Nanobody variants against a Sulfolobaceae UspA domain protein

Target, a UspA domain protein from Sulfolobaceae: MYKKLLVGYDGSEQARKALLHAIQLAKLHSSKVVAVEAIDSDHFVIEGYYREDHVKIKERIMAHTEDIKRISHEHGIDVEFKVARGPPDQVISKFAEEEDVDLIVLGTRGFKGLKKVFLGSVSSSVAERTKRPVLVVK

Starting nanobody, numbered sequentially along the chain: QLQLVESGGGLVQAGGSLRLSCTASGSTLRSGWFRQGPGKEREFVASIDWLGDSTYYADSVKGRFTISRDNAKNTLYLQMNSLKSEDTAVYYCAANDFYSTPPTFDHWGKGTRVTVSS

Here is the predicted structure of the unmutated complex.
Amino acid sequence: MYKKLLVGYDGSEQARKALLHAIQLAKLHSSKVVAVEAIDSDHFVIEGYYREDHVKIKERIMAHTEDIKRISHEHGIDVEFKVARGPPDQVISKFAEEEDVDLIVLGTRGFKGLKKVFLGSVSSSVAERTKRPVLVVK
Amino acid sequence: QLQLVESGGGLVQAGGSLRLSCTASGSTLRSGWFRQGPGKEREFVASIDWLGDSTYYADSVKGRFTISRDNAKNTLYLQMNSLKSEDTAVYYCAANDFYSTPPTFDHWGKGTRVTVSS
């Protein structure tokens, strides 16, 4: 049974679609939903010199937190939001293991994804890294 | 796995000051201090978020305690001033290498004892 669902989130339309699909599954299965966002690890190496980038990251995460709260409220399903430093595929795979999720739900691509005819690099890499079921939402 | 080690506890007279340190085995995005007094439940003391811009304090310690961190040393500090006997407790460092809403702390140190005498 699907007791816990993990959603990769970056604020994109594709990520919102993935979250909404996970919410519908959660309604059917009384599942817990965890949304996970990765902060690029290369960005942190550069940020050793740029405090302004930390402010922009914080503002983005706060905005995404408010988006998730709004979507959670509109659909009546609590969504936990977690943010970690690292490459998206590694962060998503790490949390899927730590949360012992039954399903990972991802969009086809984010803001900087490949063209729509290809599965995004994050979705592909997550599917290769984990033995857990992965649902890709187009 | 993230490892946390506290130090700096000890015996101090009321009105005195003490600085606790917590060294992490890696970078943290959320970290904080909790304490457990004799016969009491563990309670929140202070926390600091990944940018060092957001600090939070329990009402009982506001104005007396200051949380800070040194990212280069992966070290969290708690400066405790104007200590009172009710501050006597084992102090625990807690942290995650992630941020969460609602907040959680998954990694804990073994604690350092602070005793405030009259």

The structures and binding effects below come from a predictive model and should be read as plausible estimates, since none has been measured.

1. The first candidate combines Phe98Tyr and Pro102Lys in the binder's CDR3 loop. Phe98 lies against target Lys82 and Ala84, on a strand, and Phe95, on a helix, while Pro102 touches target Glu80. Predicted affinity increases over the starting nanobody, and this candidate becomes the template, the design on which further mutations are made and judged. Both new residues keep the old partners. Nearby, binder Ser100 gains a hydrogen bond to target Glu80, and binder Thr101 adds packing against target Phe81 and a hydrogen bond to its backbone. The loop may sit better along the strand, although neither mutation can be credited alone.

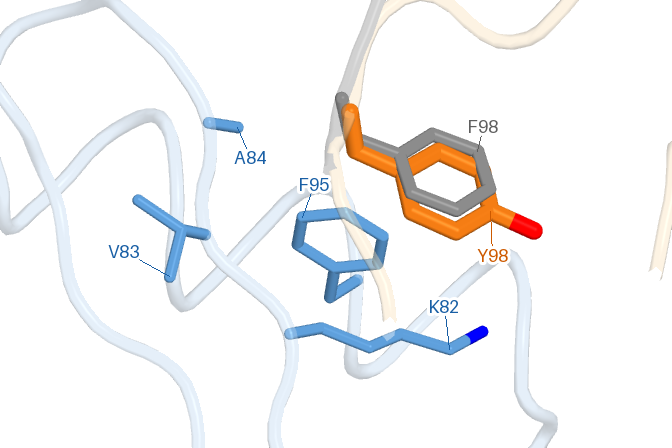
Phe98Tyr beside target Lys82, Ala84 and Phe95, with the old side chain in gray, the new one in orange and target residues in blue. Only one of the repeated predictions is pictured each time, with dashes for its possible hydrogen bonds; a bond that most other predictions lack is treated as absent in the text.

2. Lys102Arg exchanges one positive side chain for another where the binder rests on target Glu80. Predicted affinity is essentially unchanged, so the template keeps lysine. Arginine retains the packing and forms salt bridges with target Asp78 and Glu80. These bring no clear benefit, perhaps because either positive residue already complements this acidic patch.

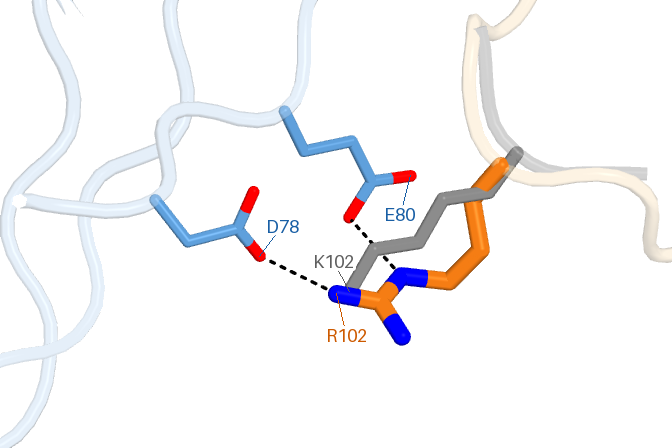
Lys102Arg with target Asp78 and Glu80.

3. Trp50Met, in CDR2, is paired with Thr101Gly, in CDR3. Trp50 contacts target Ile39, His54 and Ile57, while Thr101 lies against target Phe81 and hydrogen bonds to its backbone through both main chain and side chain. The candidate is expected to be a much weaker binder and is set aside. The model finds no reliable placement for it. Losing a broad aromatic surface or loosening CDR3 could each be responsible.

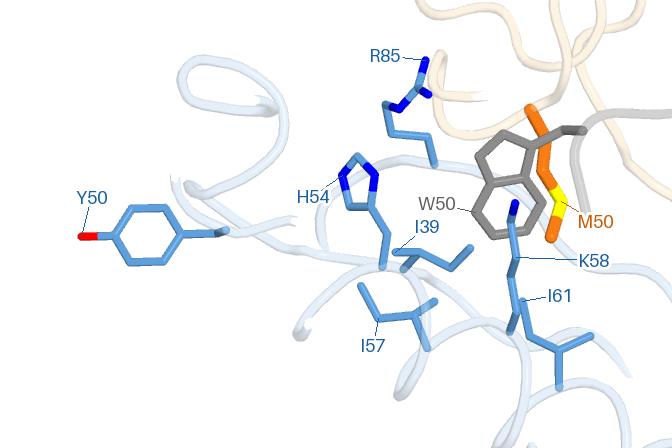
Trp50Met among target residues including Ile39, His54 and Ile57.

4. Gly52Trp puts a large aromatic side chain at a CDR2 position that only grazes target Lys58. By the model, this candidate is more likely to bind, and it becomes the template. Trp52 settles against Met62 on the target helix, while binder Trp50 loses its contact with target Ile57. Covering the hydrophobic methionine with an indole ring probably outweighs that loss.

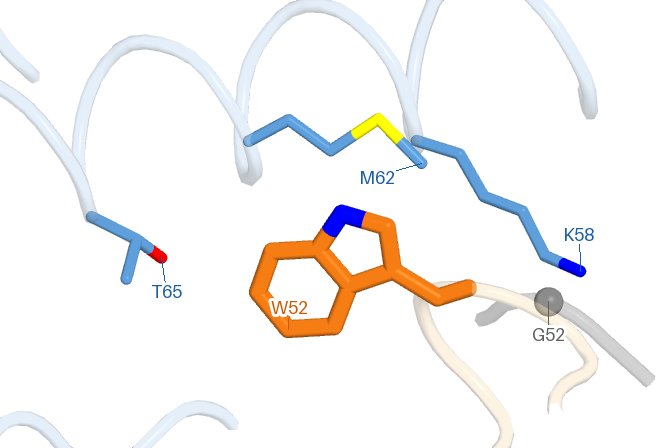
Gly52Trp next to target Lys58, Met62 and Thr65.

5. Trp52Gly and Tyr98Phe restore two starting residues. In the template, Trp52 covers target Met62, and Tyr98 touches target Lys82, Ala84 and Phe95. Predicted affinity decreases sharply, and neither reversion is kept. No dependable bound structure emerges. Candidate 1 has a defined interface with Gly52, which casts suspicion on the missing tyrosine hydroxyl, though removing the tryptophan probably adds to the cost.

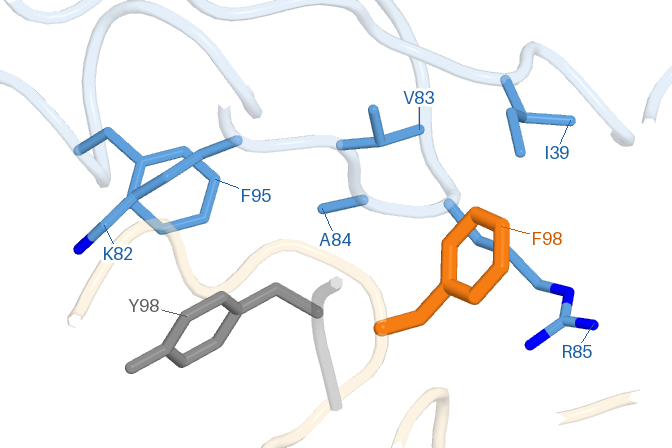
Tyr98Phe near target Lys82, Ala84 and Phe95, with the variant overlaid on the template's pose.

6. Ser100Asp adds a negative charge where serine hydrogen bonds to target Glu80 and leans on target Lys82. The model makes this candidate far less likely to bind, and serine stays. Aspartate touches both target residues and forms a salt bridge with Lys82, but its charge sits close to that of Glu80, and the hydrogen bond is gone. Binder Thr101 also stops packing against target Phe81. Repulsion and a disturbed fit plausibly cost more than the salt bridge returns.

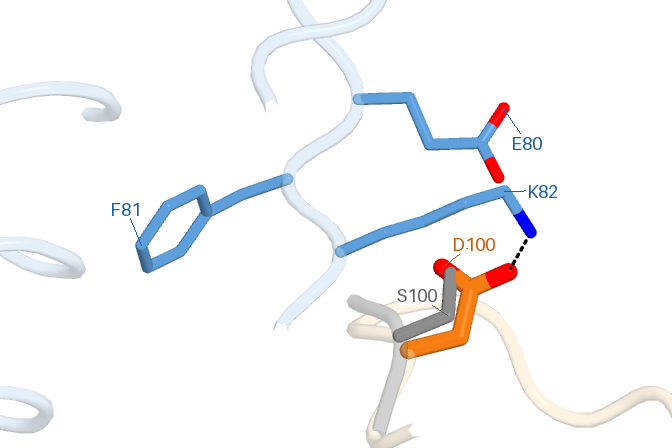
Ser100Asp alongside target Glu80, Phe81 and Lys82.

7. Thr101Val replaces a hydroxyl with a methyl group in the residue that packs against target Phe81 and hydrogen bonds to its backbone. A weaker binder is expected, so the template is unchanged. Valine makes no persistent target contact. Binder Trp50 leaves target Ile39 and Lys58 for Arg85, and binder Leu29 reaches target Ala84. Because valine and threonine are similar in shape, the hydroxyl seems to be what secures this part of the loop to the strand.

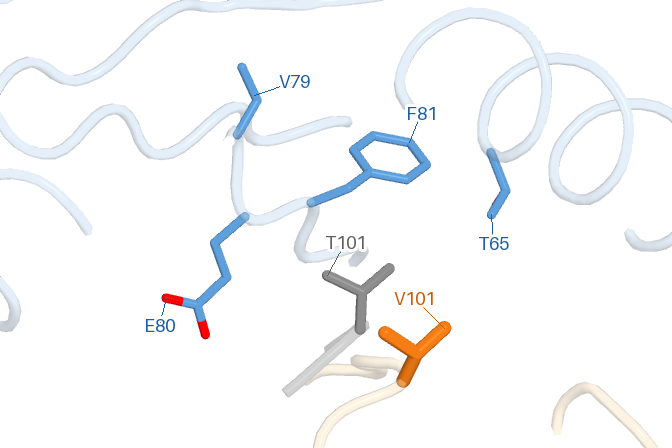
Thr101Val with target Thr65, Val79, Glu80 and Phe81.

8. Leu51Phe enlarges a CDR2 residue nestled against Lys58, Ile61 and Met62 of the target helix. Predicted affinity decreases, and leucine is retained. Phenylalanine still touches target Ile61, reaches Ile39 and Val83, and makes a backbone hydrogen bond to Lys58. However, it no longer packs against target Lys58 or Met62, and binder Trp50 also loses its packing with Lys58. The rigid ring may fit the helix surface less well than leucine does.

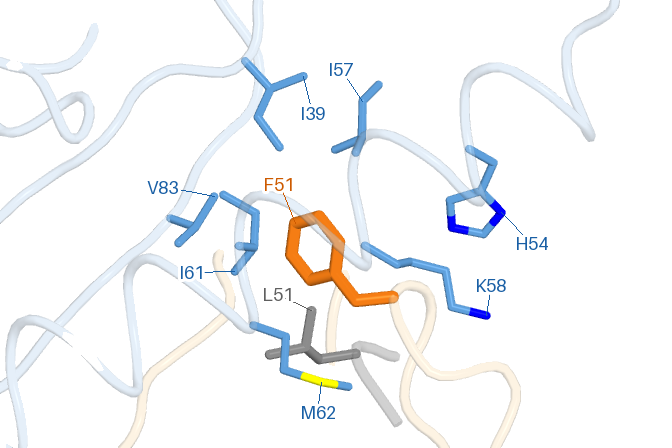
Leu51Phe amid target Ile39, Lys58, Ile61, Met62 and Val83.

9. Ser100Met places a longer, nonpolar side chain where serine contacts target Lys82 and hydrogen bonds to target Glu80. The result is a large decrease in predicted affinity, and the mutation is dropped. The model cannot position this candidate with confidence. Methionine cannot replace the hydroxyl's hydrogen bond and may be too bulky for a site between two charged side chains.

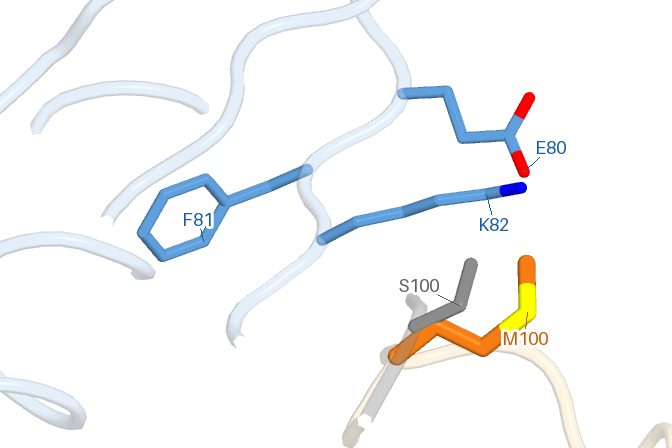
Ser100Met beside target Glu80, Phe81 and Lys82.

10. Tyr99Trp widens the aromatic ring of a CDR3 residue that rests on target Val83 and pairs with it backbone to backbone. This candidate is expected to be a stronger binder and takes over as the template. Tryptophan preserves both interactions and also packs against target Phe81. The larger ring likely covers more of the strand's hydrophobic surface without disturbing the backbone pairing.

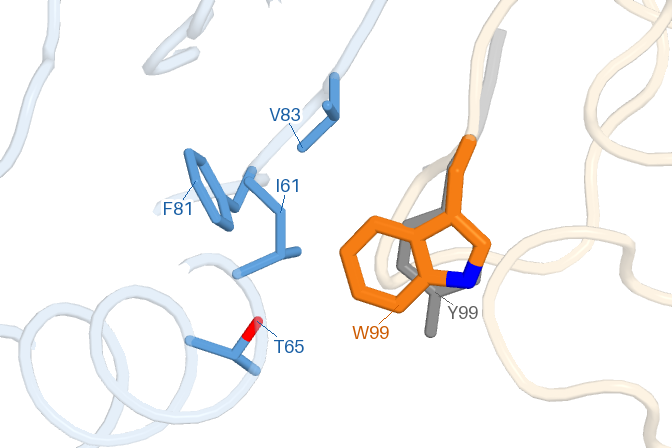
Tyr99Trp with target Ile61, Thr65, Phe81 and Val83.

11. Tyr98Phe, now made alone, removes the hydroxyl from the ring lying against target Lys82, Ala84 and Phe95. Binding becomes much less likely, by the model, and Tyr98 stays. The candidate has no convincing docked arrangement. This comparison isolates the hydroxyl as important in the current template, but the contacts do not explain why, since they include no hydrogen bond from it to the target.

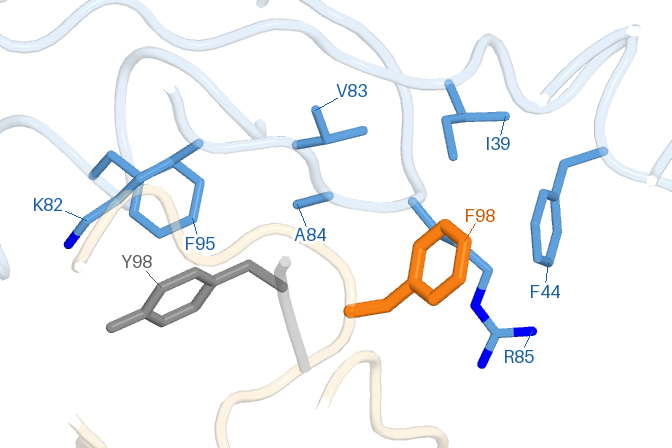
Tyr98Phe superimposed on the template's pose, near target Phe44, Lys82, Ala84 and Phe95.

12. Trp99Gly removes the side chain that covers target Phe81 and Val83, at a position whose backbone bonds to Val83. Predicted affinity falls steeply, and the template keeps tryptophan. The model settles on no trustworthy complex. Glycine could still form the backbone bond in principle, so lost packing and added loop flexibility are the likely causes.

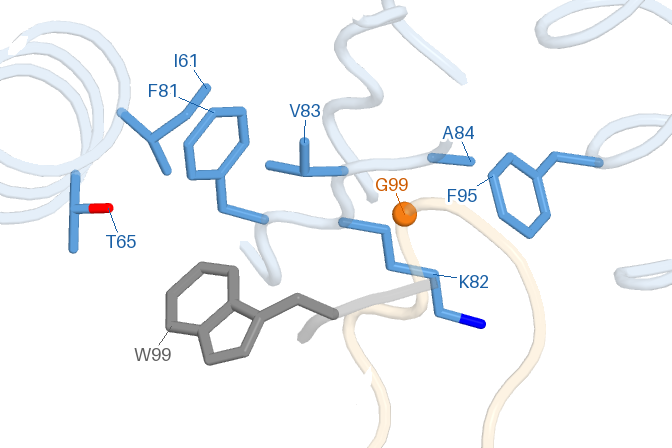
Trp99Gly near target Phe81 and Val83, with the variant placed on the template's pose.

13. Asp97Arg reverses the charge of the CDR3 residue that forms a salt bridge with Lys94 on a target helix. The candidate is predicted to bind far more weakly and is not carried forward. Arginine pairs with target Glu98 but lies against the like-charged Lys94. Elsewhere, the salt bridge from binder Asp53 to target Lys58 disappears, as do the hydrogen bond from binder Ser100 to target Glu80 and the backbone pairing of binder Thr101 with target Phe81. Binder Leu29 gains contacts with target Val83, Ala84 and Arg85. The charge conflict may thus unsettle the wider interface.

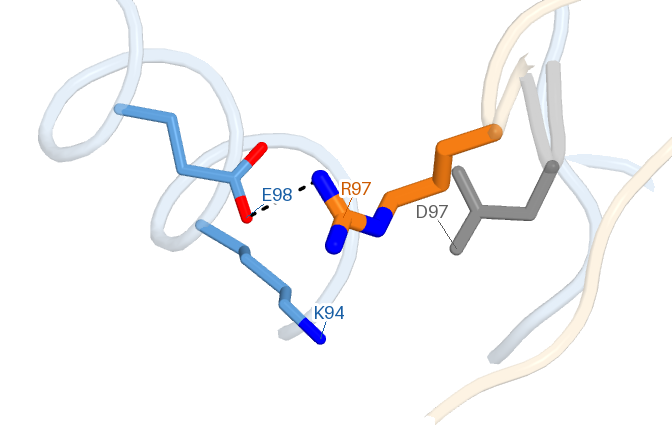
Asp97Arg with target Lys94 and Glu98.

14. Tyr98Phe and Trp99Phe trim two neighboring aromatic residues, the first touching target Lys82, Ala84 and Phe95, the second target Phe81 and Val83. Predicted affinity decreases greatly, leaving the template as it is. The binder shifts on the target: Phe98 loses target Ala84, and Phe99 loses target Phe81 while keeping its packing and backbone bond with Val83. Tyr98Phe is already very costly alone, so the share due to Trp99Phe is uncertain.

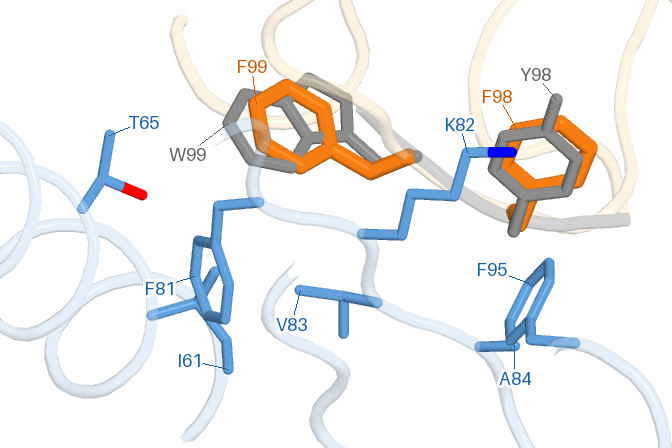
Tyr98Phe and Trp99Phe beside target Phe81, Lys82, Val83, Ala84 and Phe95.

15. Leu51Tyr introduces a ring with a polar tip where leucine, in the current template, contacts target Ile61. By the model, the candidate is much less likely to bind, and it is discarded. Tyrosine trades target Ile61 for Ile57 and Val83 and makes a backbone hydrogen bond to target Lys58, while binder Leu29 picks up target Arg85. Together with candidate 8, this suggests that aromatic bulk fits poorly here, and a hydroxyl among nonpolar residues may add a further penalty.

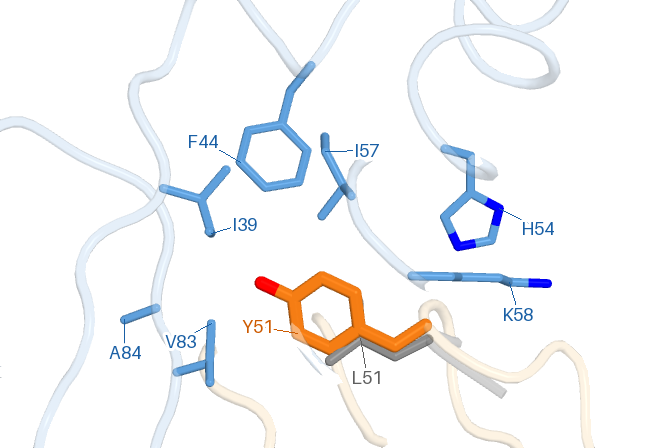
Leu51Tyr among target residues including Ile57, Lys58 and Val83.

16. Tyr98Val is combined with Lys102His. Tyr98 spans target Lys82, Ala84 and Phe95, and Lys102 in this template forms a salt bridge with target Asp78 while touching Glu80. A much weaker binder is predicted, and both mutations are rejected. The nanobody changes position, with Val98 reaching only target Lys82 and His102 holding no stable contact. Valine is probably too short to bridge strand and helix, and a mostly neutral histidine would suit the acidic patch less well, but the two effects cannot be separated.

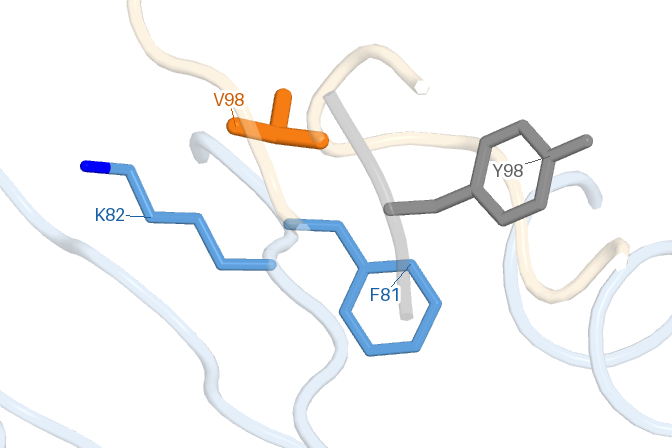
Tyr98Val near target Phe81 and Lys82, with the template overlaid on the candidate's pose.

17. Ser100Lys brings a positive charge to the position that hydrogen bonds to target Glu80 and touches target Lys82. Predicted affinity drops markedly, so serine remains. The new lysine lies against the like-charged target Lys82 and forms no salt bridge with Glu80, while binder Thr101 loses its side-chain hydrogen bond to the backbone of target Phe81. With acidic, nonpolar and basic replacements all disfavored, this site appears to need a small, neutral hydrogen bond donor.

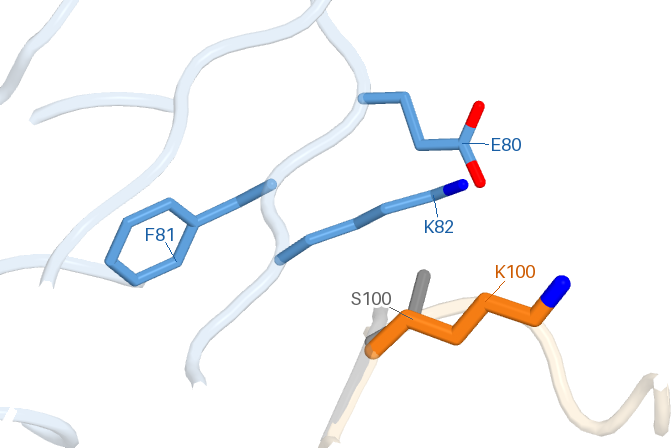
Ser100Lys next to target Glu80, Phe81 and Lys82.

18. Asp97Tyr substitutes a neutral aromatic residue for the salt-bridge partner of target Lys94. The candidate is about as likely to bind as the template, by the model, and Asp97 is kept. Tyrosine packs against target Ala84, Lys94, Phe95 and Glu98 and hydrogen bonds to Glu98. These contacts plausibly compensate for the lost salt bridge while avoiding the repulsion that arginine introduces.

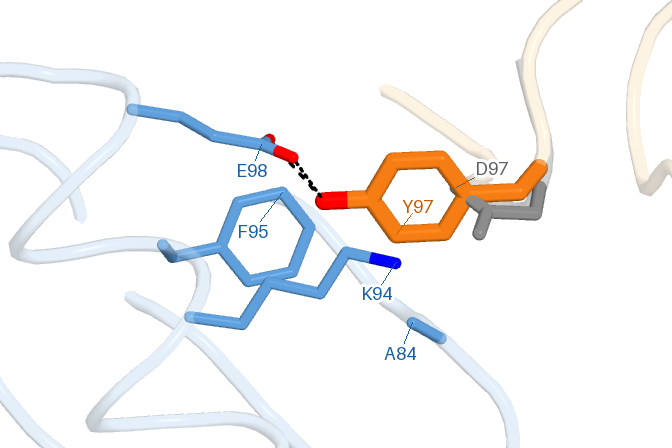
Asp97Tyr with target Ala84, Lys94, Phe95 and Glu98.

The best design of the series is candidate 10, which carries Gly52Trp, Phe98Tyr, Tyr99Trp and Pro102Lys. It is expected to be a much stronger binder than the starting nanobody, and its interface is predicted with moderate confidence.

Final nanobody: QLQLVESGGGLVQAGGSLRLSCTASGSTLRSGWFRQGPGKEREFVASIDWLWDSTYYADSVKGRFTISRDNAKNTLYLQMNSLKSEDTAVYYCAANDYWSTKPTFDHWGKGTRVTVSS

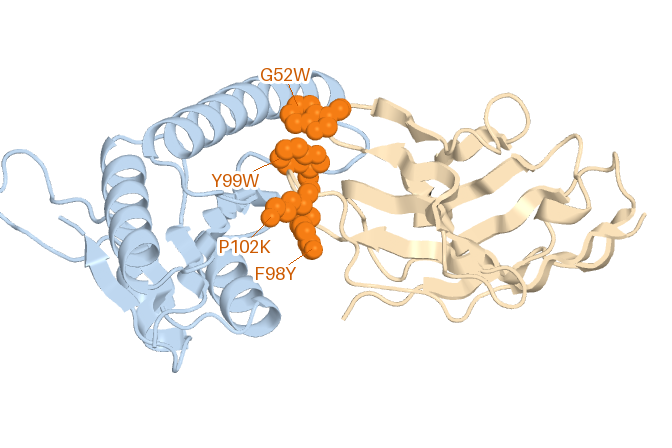
The whole final complex, with the target in pale blue, the binder in pale orange and side chains that differ from the start as orange spheres.

The predictions favor a binder whose CDR3 runs along the target strand from Glu80 to Ala84, with binder positions 99 and 101 pairing with the backbone of target Val83 and Phe81. Large aromatic residues suit one end of this segment: tyrosine at 98 against target Lys82, Ala84 and Phe95, and tryptophan at 99 over target Phe81 and Val83. Small hydroxyl-bearing residues suit the other, with serine at 100 bonding to target Glu80 and threonine at 101 to the backbone of target Phe81.

The flanks allow more choice. Binder position 102 takes lysine or arginine near target Asp78 and Glu80, and position 97 takes aspartate or tyrosine beside target Lys94. In CDR2, the model prefers leucine at 51 against target Ile61 and tryptophan at 52 against target Met62, with binder Asp53 supplying a salt bridge to target Lys58. The predictions argue against aromatic rings at binder position 51, arginine at 97, loss of the hydroxyl at 98 or 101, glycine at 99, and long or charged side chains at 100.